Mutating a minibinder against ribonuclease BN

The starting design is a 63-residue minibinder that lays its second strand alongside a strand of the target, ribonuclease BN from Clostridium acetobutylicum. All structures and outcomes here come from prediction, and none has been measured in an assay.

Target sequence: MINFVGIGSAFNTALGNNSGVIKRETSMILIDCGGTVFDRLKKSGLLSDITTLHIIITHTHPDHVGSLGDLIFYCYYKLKVKPIIYFPENNVLMKLFSVVGVKENQYNLKTSMKNQVWDKNLGDYIIEFFPSSHTKSIPAFGFY

Starting binder sequence: QRLRHFRVTDERRAQAMMAEARRRFADEDILFVFDGEYYDVYVDEDASDELVAAIRRNGYVEV

Backbone model:
Amino acid sequence: MINFVGIGSAFNTALGNNSGVIKRETSMILIDCGGTVFDRLKKSGLLSDITTLHIIITHTHPDHVGSLGDLIFYCYYKLKVKPIIYFPENNVLMKLFSVVGVKENQYNLKTSMKNQVWDKNLGDYIIEFFPSSHTKSIPAFGFY
Amino acid sequence: QRLRHFRVTDERRAQAMMAEARRRFADEDILFVFDGEYYDVYVDEDASDELVAAIRRNGYVEV
Repeated sequence: MINFVGIGSAFNTALGNNSGVIKRETSMILIDCGGTVFDRLKKSGLLSDITTLHIIITHTHPDHVGSLGDLIFYCYYKLKVKPIIYFPENNVLMKLFSVVGVKENQYNLKTSMKNQVWDKNLGDYIIEFFPSSHTKSIPAFGFY
Repeated sequence: QRLRHFRVTDERRAQAMMAEARRRFADEDILFVFDGEYYDVYVDEDASDELVAAIRRNGYVEV
């Protein structure tokens, strides 16, 4: 669950297994990165001009992170962008990155339950996570 | 391969489409986008007829 001030308030509703994007000029917020999301982002042309990427992860189920590693590699090597990733737990996500070969210097991980974020194109917004029981075996969070 | 691209300006219709997609189309690949003015939906060229119909019923227009 995302709480956006004056932009993207439609995404204050849980998306389930779908991904959401808020893009203003060269700044993007991505909500989850399931297995097909990276391919769609490339095909849509939405990534071509970004200089700042915020990635909000709601849980580590494959439907939410399945192409996240590919996206990080693309941003780091092709776009020269180090994405800022928000997830209120670091063990599972960092293990996933390690397994797929994503290095810690290729992203910025923010693990707070509440983040106050400023972006020159998106303005000020708050990312606040709430516990969610999406699956018993995987931590899951809503945010706003 | 090209995506199909649909657009609406009404936030309530966009929210209705996102809710319907979660309930009925969890296995379909849908990308929801907001750019400050338009609410967009991107789907595959081979998206199901049922999904495309739901997008149109929620007031989206293909662009």

The binder's Phe32 and Phe34 make backbone hydrogen bonds along the target's Ser19, Val21 and Lys23. On one side of this pairing, both rings join the binder's Met18 against the target's Phe11. On the other, the binder's Leu31 and Val33 cover the target's Val21, next to a helical surface. There the target's Arg40 forms salt bridges with the binder's Asp29 and Asp44, while the binder's Leu3 and Tyr42 rest against the target's Ser44.

Every mutation is in the binder, and each round is made from and compared with the working design, the best one so far.

Round 1. Leu3 to Phe and Asp35 to Ala together improve the modelled interface. On the first strand, Phe3 keeps the leucine's packing against the target's Lys43 and Ser44 but not against Arg40. Ala35 only grazes the target's Lys23, and the binder's Asp29 loses its salt bridge to Arg40 and hydrogen bond to Thr36. A flat ring may suit the lysine's aliphatic stem, but the contacts do not explain the gain, and neither mutation can be credited alone. Both enter the working design.

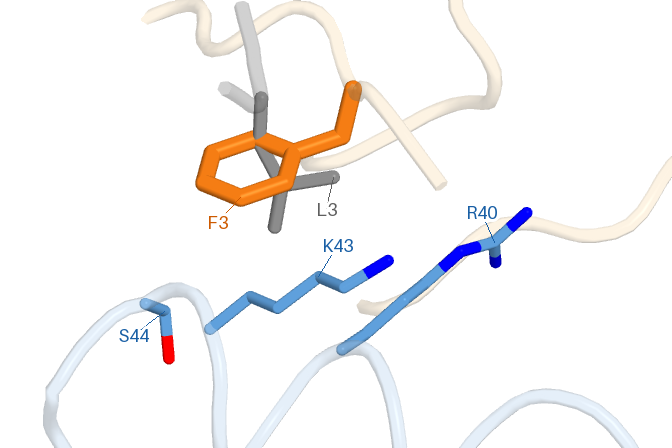
Leu3 to Phe beside the target's Arg40, Lys43 and Ser44, with the old side chain in gray, the new one in orange and target residues in blue. The close-ups each come from a single predicted structure, whose polar contacts are dashed; a bond that most other predictions lack is treated as absent in the text.

Round 2. Ala26 to Ser scores below the working design. The alanine sits in a loop, just brushing the target's Asn17, and the serine variant cannot be placed with confidence. Why an added hydroxyl costs this much is unclear.

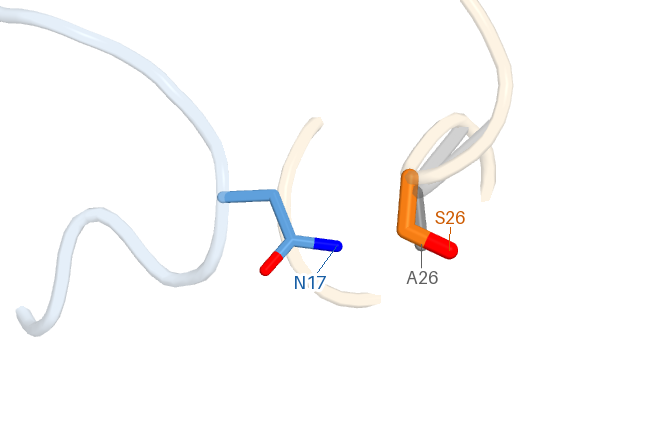
Ala26 to Ser near the target's Asn17, with the variant laid onto the earlier design's pose.

Round 3. With Gln1 to Asn and Leu31 to Glu, predicted affinity decreases, and no reliable pose emerges. Gln1 had a backbone hydrogen bond to the target's Lys43, and Leu31 lay against its Ser19 and Arg40. A carboxylate might seem a good partner for arginine, but here it replaces a packed hydrophobic side chain and may be costly to strip of water. The pair leaves the blame unsettled.

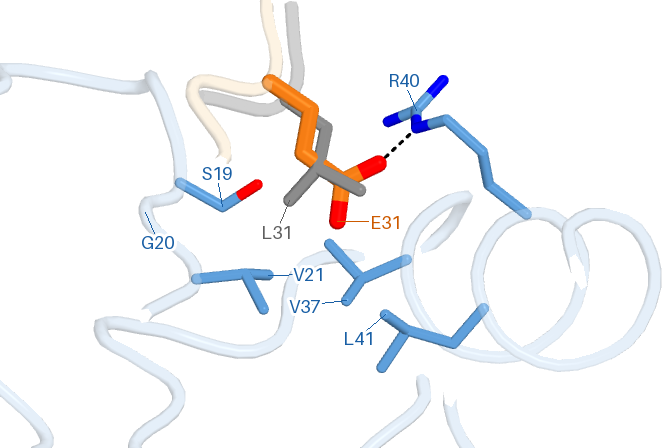
Leu31 to Glu among the target's Ser19, Gly20, Val21 and Arg40.

Round 4. Asp29 to Ser with Ile30 to Lys is predicted to destabilize the complex, and the binder's position becomes uncertain. In the working design, loop residue Asp29 leans on the target's Thr36 and makes a backbone hydrogen bond to Arg40, while Ile30 only skims the target. Removing an acid and adding a base makes this stretch more positive, which probably sits poorly near the arginine.

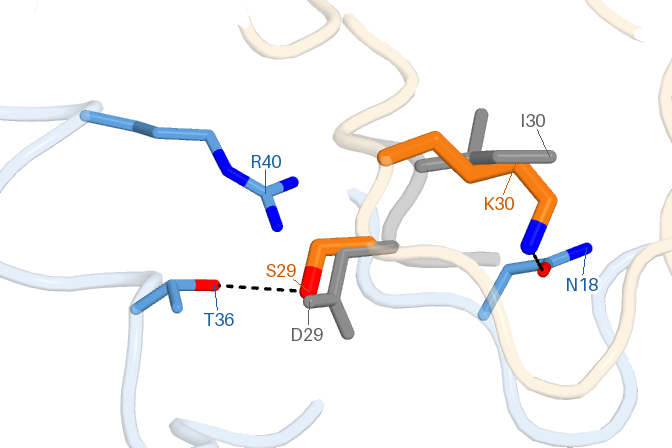
Ile30 to Lys and Asp29 to Ser by the target's Asn18, Thr36 and Arg40.

Round 5. When Asp29 to Asn is combined with Tyr42 to Asp, the modelled interface deteriorates sharply and has no dependable pose. Asparagine keeps the aspartate's shape near the target's Thr36 but drops its charge. On the third strand, a short acid replaces the ring that covered the target's Ser44. Either loss could be responsible.

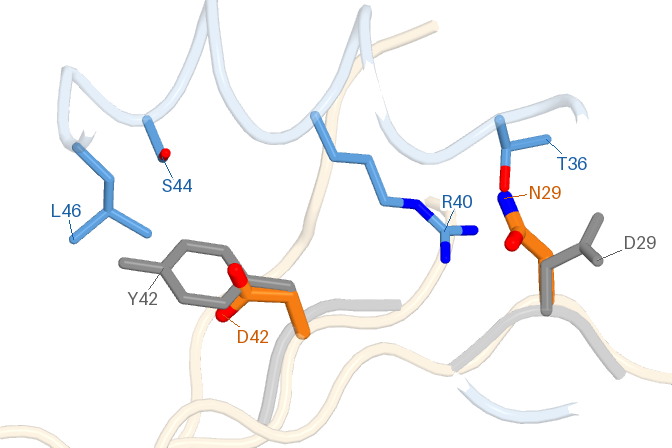
Tyr42 to Asp and Asp29 to Asn, laid onto the earlier design's pose, with the target's Thr36, Arg40, Ser44 and Leu46.

Round 6. Arg2 to Tyr plus Phe34 to Met makes the modelled interaction much weaker, with no trustworthy placement. Arg2 had no consistent contact with the target, whereas Phe34 rested on its Phe11 and paired with the backbone of Val21 and Lys23. Methionine is hydrophobic but flexible, and may not brace the strand as a ring does, though this round cannot separate the mutations.

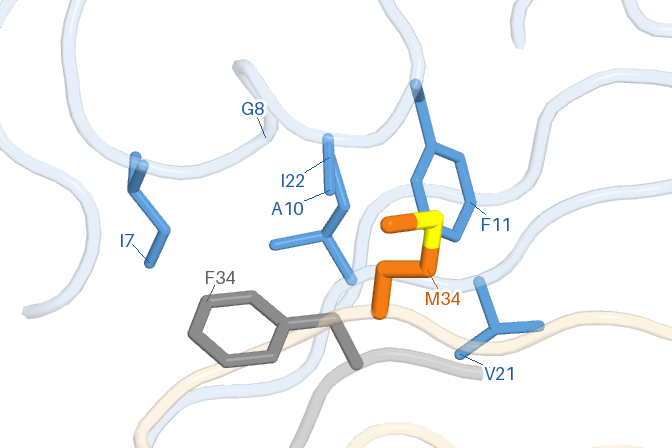
Phe34 to Met, laid onto the earlier design's pose, near the target's Ile7, Ala10, Phe11 and Val21.

Round 7. Gln15 to Arg and Asp29 to Ser score below the working design. From the first helix, Arg15 does what the glutamine did, bonding to the backbone of the target's Ser9 and touching Ala10. Ser29 keeps the aspartate's contacts and adds hydrogen bonds to the target's Thr36 and Arg40, while the binder's Glu11 loses its bond to the Ala10 backbone. The added bonds apparently fail to offset other costs, perhaps the more positive charge.

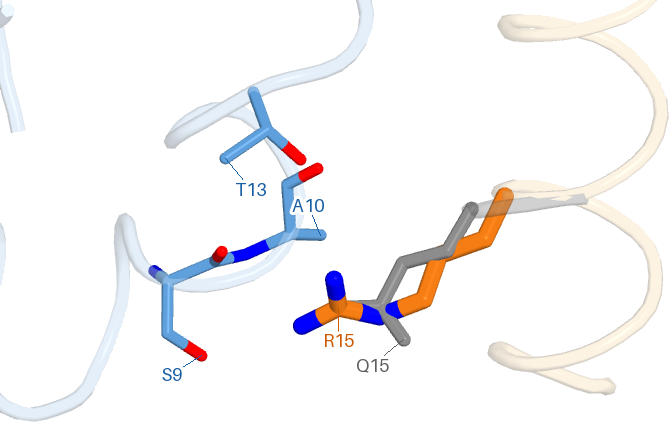
Gln15 to Arg next to the target's Ser9, Ala10 and Thr13.

Round 8. Asp29 to Ser, now alone, decreases predicted affinity greatly. The aspartate's hold on the target's Thr36 and Arg40 gives way to an unsettled pose. Its charge or its shaping of the loop seems to matter even without a steady salt bridge. The contacts do not reveal why the same serine costs less in rounds 4 and 7.

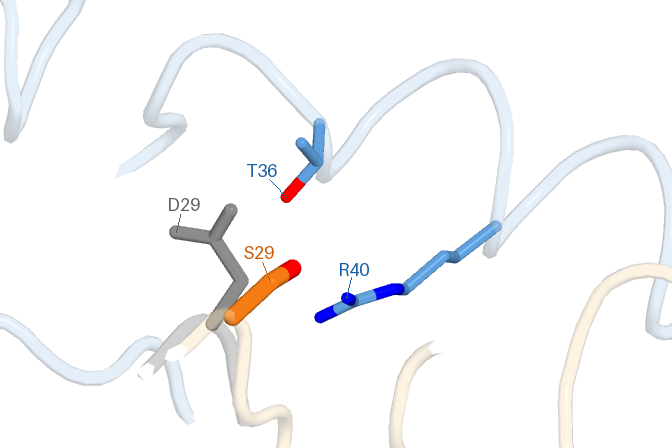
Asp29 to Ser by the target's Thr36 and Arg40, with the variant laid onto the earlier design's pose.

Round 9. Ile30 to Gly weakens the modelled interaction. Where the isoleucine made only glancing contact, Gly30 forms backbone hydrogen bonds with the target's Asn18 and Ser19. The pose shifts, and the binder's Phe25, Ala26 and Phe34 gain backbone bonds too, but its Glu11 and Tyr39 come away from the target's Ala10. That loss, or the flexibility glycine brings to a strand, may outweigh the new bonds.

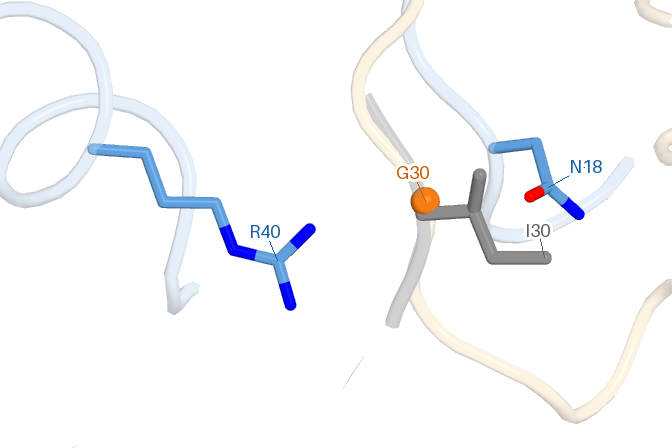
Ile30 to Gly with the target's Asn18 and Arg40.

Round 10. Asp29 to Glu together with Val43 to Leu is predicted to destabilize the complex, leaving the docking in doubt. Glutamate keeps the charge near the target's Thr36 and Arg40 but carries it farther out. Val43 hardly reached Arg40, so leucine, a poorer strand former, may act through the binder's own fold. Their shares cannot be told apart.

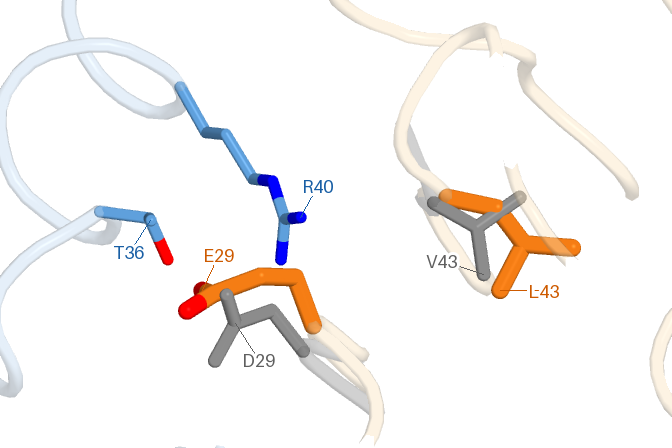
Asp29 to Glu and Val43 to Leu, laid onto the earlier design's pose, near the target's Thr36 and Arg40.

Round 11. With Phe32 to Ser, the modelled interface deteriorates severely, and no convincing pose remains. Phe32 lay against the target's Asn18 and paired with the backbone of Ser19 and Val21. Serine has the same backbone groups, so the likely loss is the large nonpolar ring that supports and shelters the pairing.

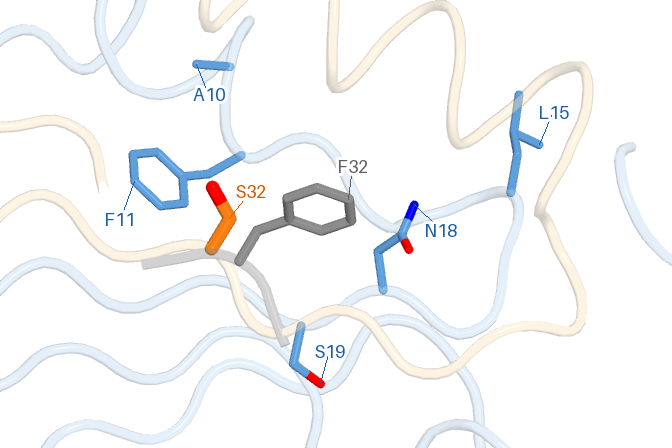
Phe32 to Ser facing the target's Phe11, Leu15, Asn18 and Ser19.

Round 12. Phe3 to Trp scores far below the working design. The phenyl ring rested on the target's Lys43 and Ser44, but the tryptophan variant finds no secure placement. Since both leucine and phenylalanine are accommodated here, the indole is probably too bulky.

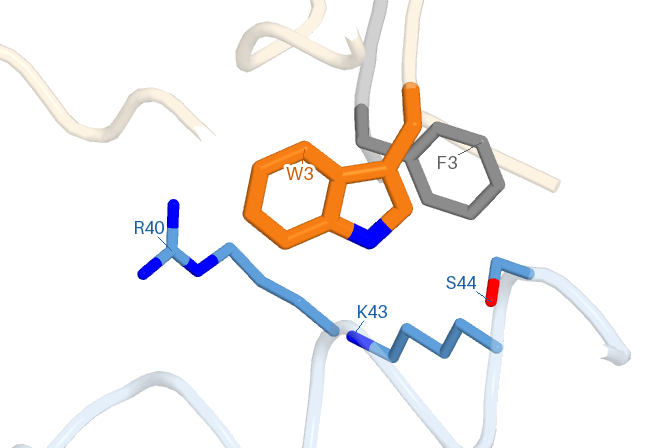
Phe3 to Trp against the target's Arg40, Lys43 and Ser44.

Round 13. Predicted affinity decreases with Val43 to Ala and Asp44 to Lys, and the pose is uncertain. Val43 was marginal to the interface, but Asp44 formed a salt bridge with the target's Arg40. Turning that attraction into repulsion is the plausible cause, although alanine may also loosen the third strand.

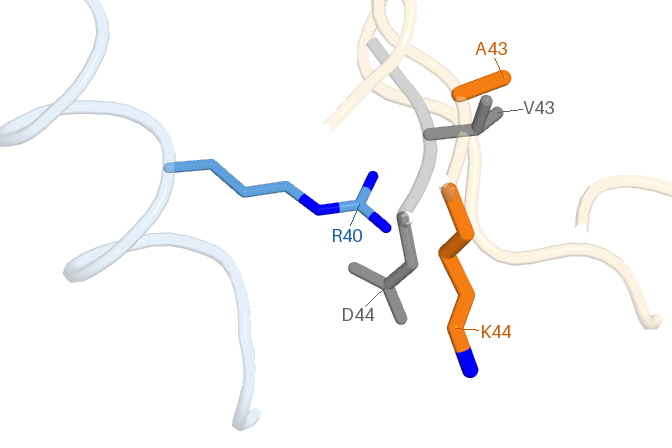
Asp44 to Lys and Val43 to Ala near the target's Arg40.

Round 14. Arg2 to Tyr by itself weakens the modelled interaction. The arginine had no regular partner, and the binder now takes a different pose in which Tyr2 just reaches the target's Lys80. The contacts give no reason for the move. The loss is smaller than in round 6, suggesting that Phe34 to Met adds harm of its own there.

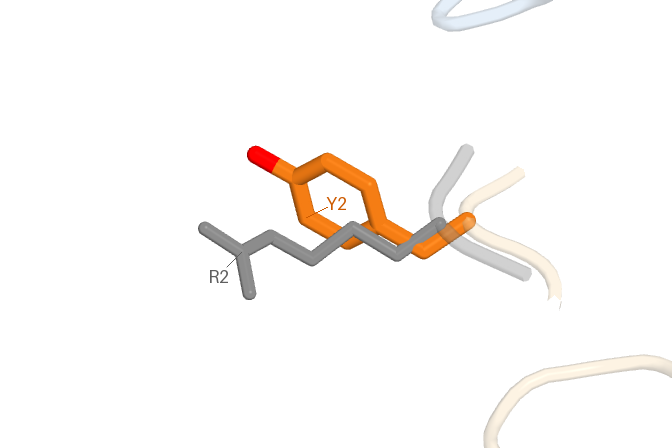
Arg2 to Tyr, with the old binder laid onto the new pose and no target residue close enough to be drawn.

Round 15. Arg22 to Gln and Tyr39 to Phe are predicted to stabilize the complex greatly. On the first helix, Gln22 lies against the target's Thr13 and Ala14, where the arginine touched Ala14 and Gly16. Phe39 gives up the tyrosine's contact with the target's Ala10, and the binder's Glu11 also leaves that residue. Meanwhile the binder's Ala26 pairs with the backbone of the target's Asn17, and Asp29 regains its hydrogen bond to Thr36 and salt bridge to Arg40. A shorter, neutral residue at 22 may let the binder's loop settle, but neither mutation is tested alone. Both are carried forward.

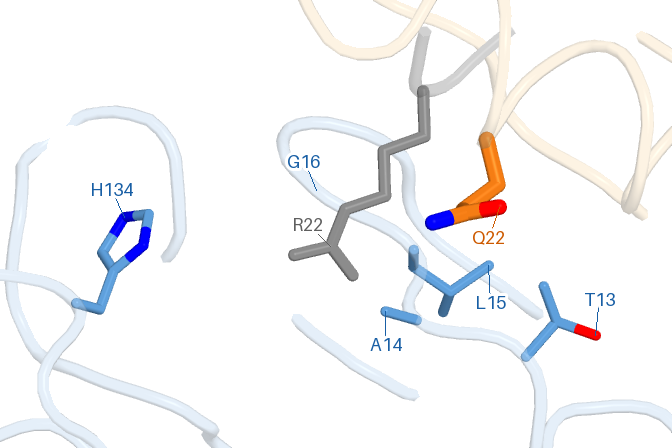
Arg22 to Gln beside the target's Thr13, Ala14, Leu15 and Gly16.

Round 16. Leu31 to Asn makes the modelled interaction far weaker than in the new working design. The leucine fitted against the target's Ser19, Gly20 and Arg40, and without it the binder cannot be reliably positioned. Together with the glutamate of round 3, this suggests that the spot needs nonpolar bulk.

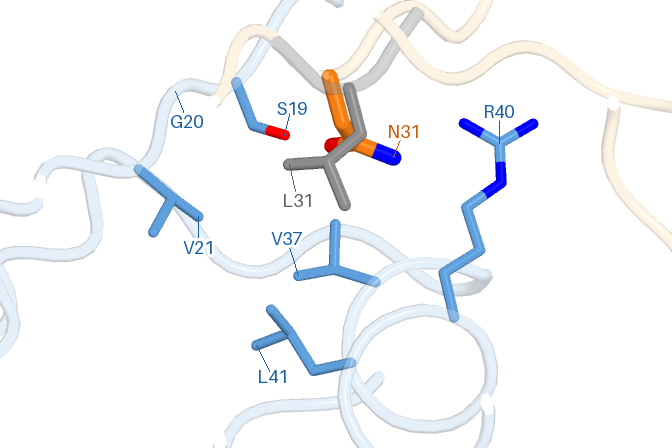
Leu31 to Asn amid the target's Ser19, Gly20, Val21 and Arg40.

Round 17. The modelled interface deteriorates with Glu28 to Gln and Phe32 to Tyr. Gln28, like the glutamate, is barely in contact. Tyr32 keeps the strand pairing but leans on the target's Leu15 instead of Phe11 and Asn18. The binder's Asp29 gains packing on Arg40, but its Ala26 and Ile30 lose their backbone bonds to the target's Asn17 and Ser19. The hydroxyl may displace the ring, though the lost charge at 28 could also contribute.

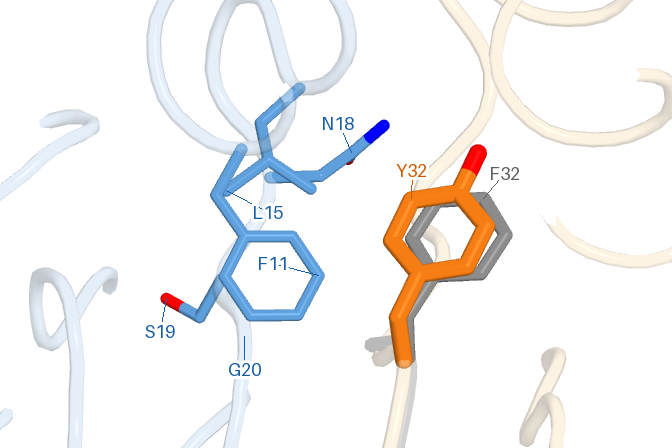
Phe32 to Tyr near the target's Phe11, Leu15, Asn18 and Ser19.

Round 18. Glu28 to Asp increases predicted affinity. The glutamate only brushed the target's Asn17 and Asn18, whereas Asp28 makes a backbone hydrogen bond to Asn18, as the binder's Phe25 now does too. Backbone bonds from the binder's Ile30 to Asn18 and from Phe34 to the target's Arg24 are lost. Aspartate suits tight turns and may shape this loop better while keeping its charge. It joins the working design.

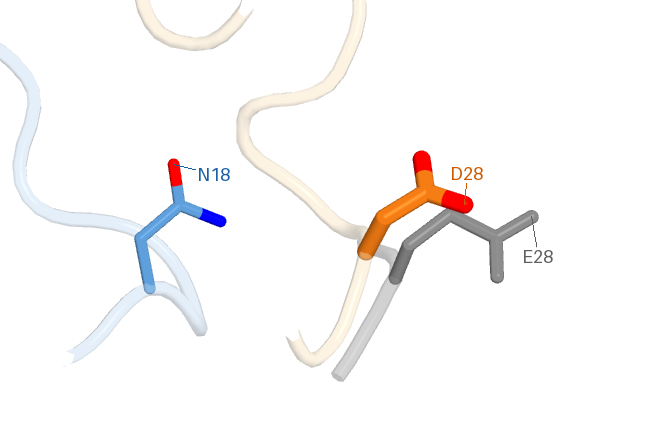
Glu28 to Asp next to the target's Asn18.

Round 19. Glu11 to Gln with Asp29 to Glu scores far below the working design. Position 11, previously without a steady partner, now touches the target's Ile7, and the binder's Gln1 gains a backbone bond to Lys43. Glu29 keeps the hydrogen bonds to the target's Thr36 and Arg40 but loses the salt bridge and the packing on Thr36, and comes close to the target's Asp63. The longer acid probably overshoots toward a like charge, although a cost from Gln11 cannot be excluded.

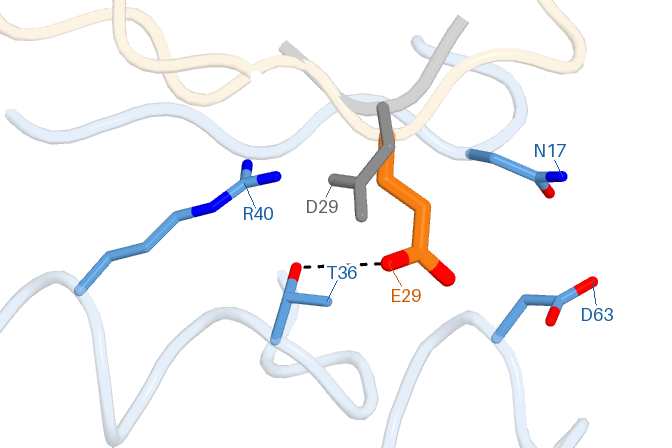
Asp29 to Glu among the target's Asn17, Thr36, Arg40 and Asp63.

The best design overall comes from round 18 and carries Leu3 to Phe, Arg22 to Gln, Glu28 to Asp, Asp35 to Ala and Tyr39 to Phe. It scores far above the starting design, and its interface is predicted with confidence.

Final binder sequence: QRFRHFRVTDERRAQAMMAEAQRRFADDDILFVFAGEYFDVYVDEDASDELVAAIRRNGYVEV

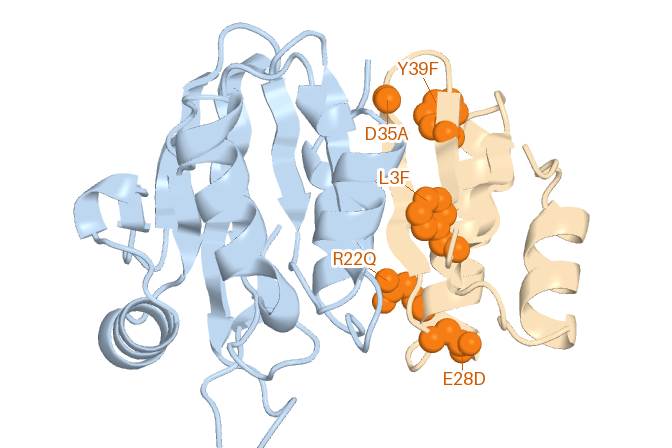
The whole final complex, with the target in pale blue, the binder in pale orange and side chains that differ from the start as orange spheres.

For this target, the predictions favor a binder strand paired with the target's Ser19, Val21 and Lys23 and lined with hydrophobic side chains: Ile30, Leu31, Phe32, Val33 and Phe34. The clearest evidence is at 31 and 32, where small polar replacements are very costly, and glycine at 30 is also disfavored. Val33, on the target's Val21 and Leu46, and Met18, on its Ala10 and Phe11, supply packing that no round tests.

Around the target's Arg40, the predictions favor short acids at binder positions 29 and 44. Every variant that replaces Asp29 scores lower, as does the one with lysine at 44. A medium-sized hydrophobe such as phenylalanine suits position 3, against the target's Lys43, and the ring of Tyr42 appears worth keeping over its Ser44. The binder's loop does best with Ala26 and Asp28, making backbone bonds to the target's Asn17 and Asn18, and with the combination of Gln22 and Phe39 elsewhere in the fold.

The predictions argue against tryptophan at 3, polar groups in the strand's packed positions, a longer acid at 29 and added positive charge near the target's Arg40. Extra hydrogen bonds are not enough in themselves, since several variants gain them and still score lower.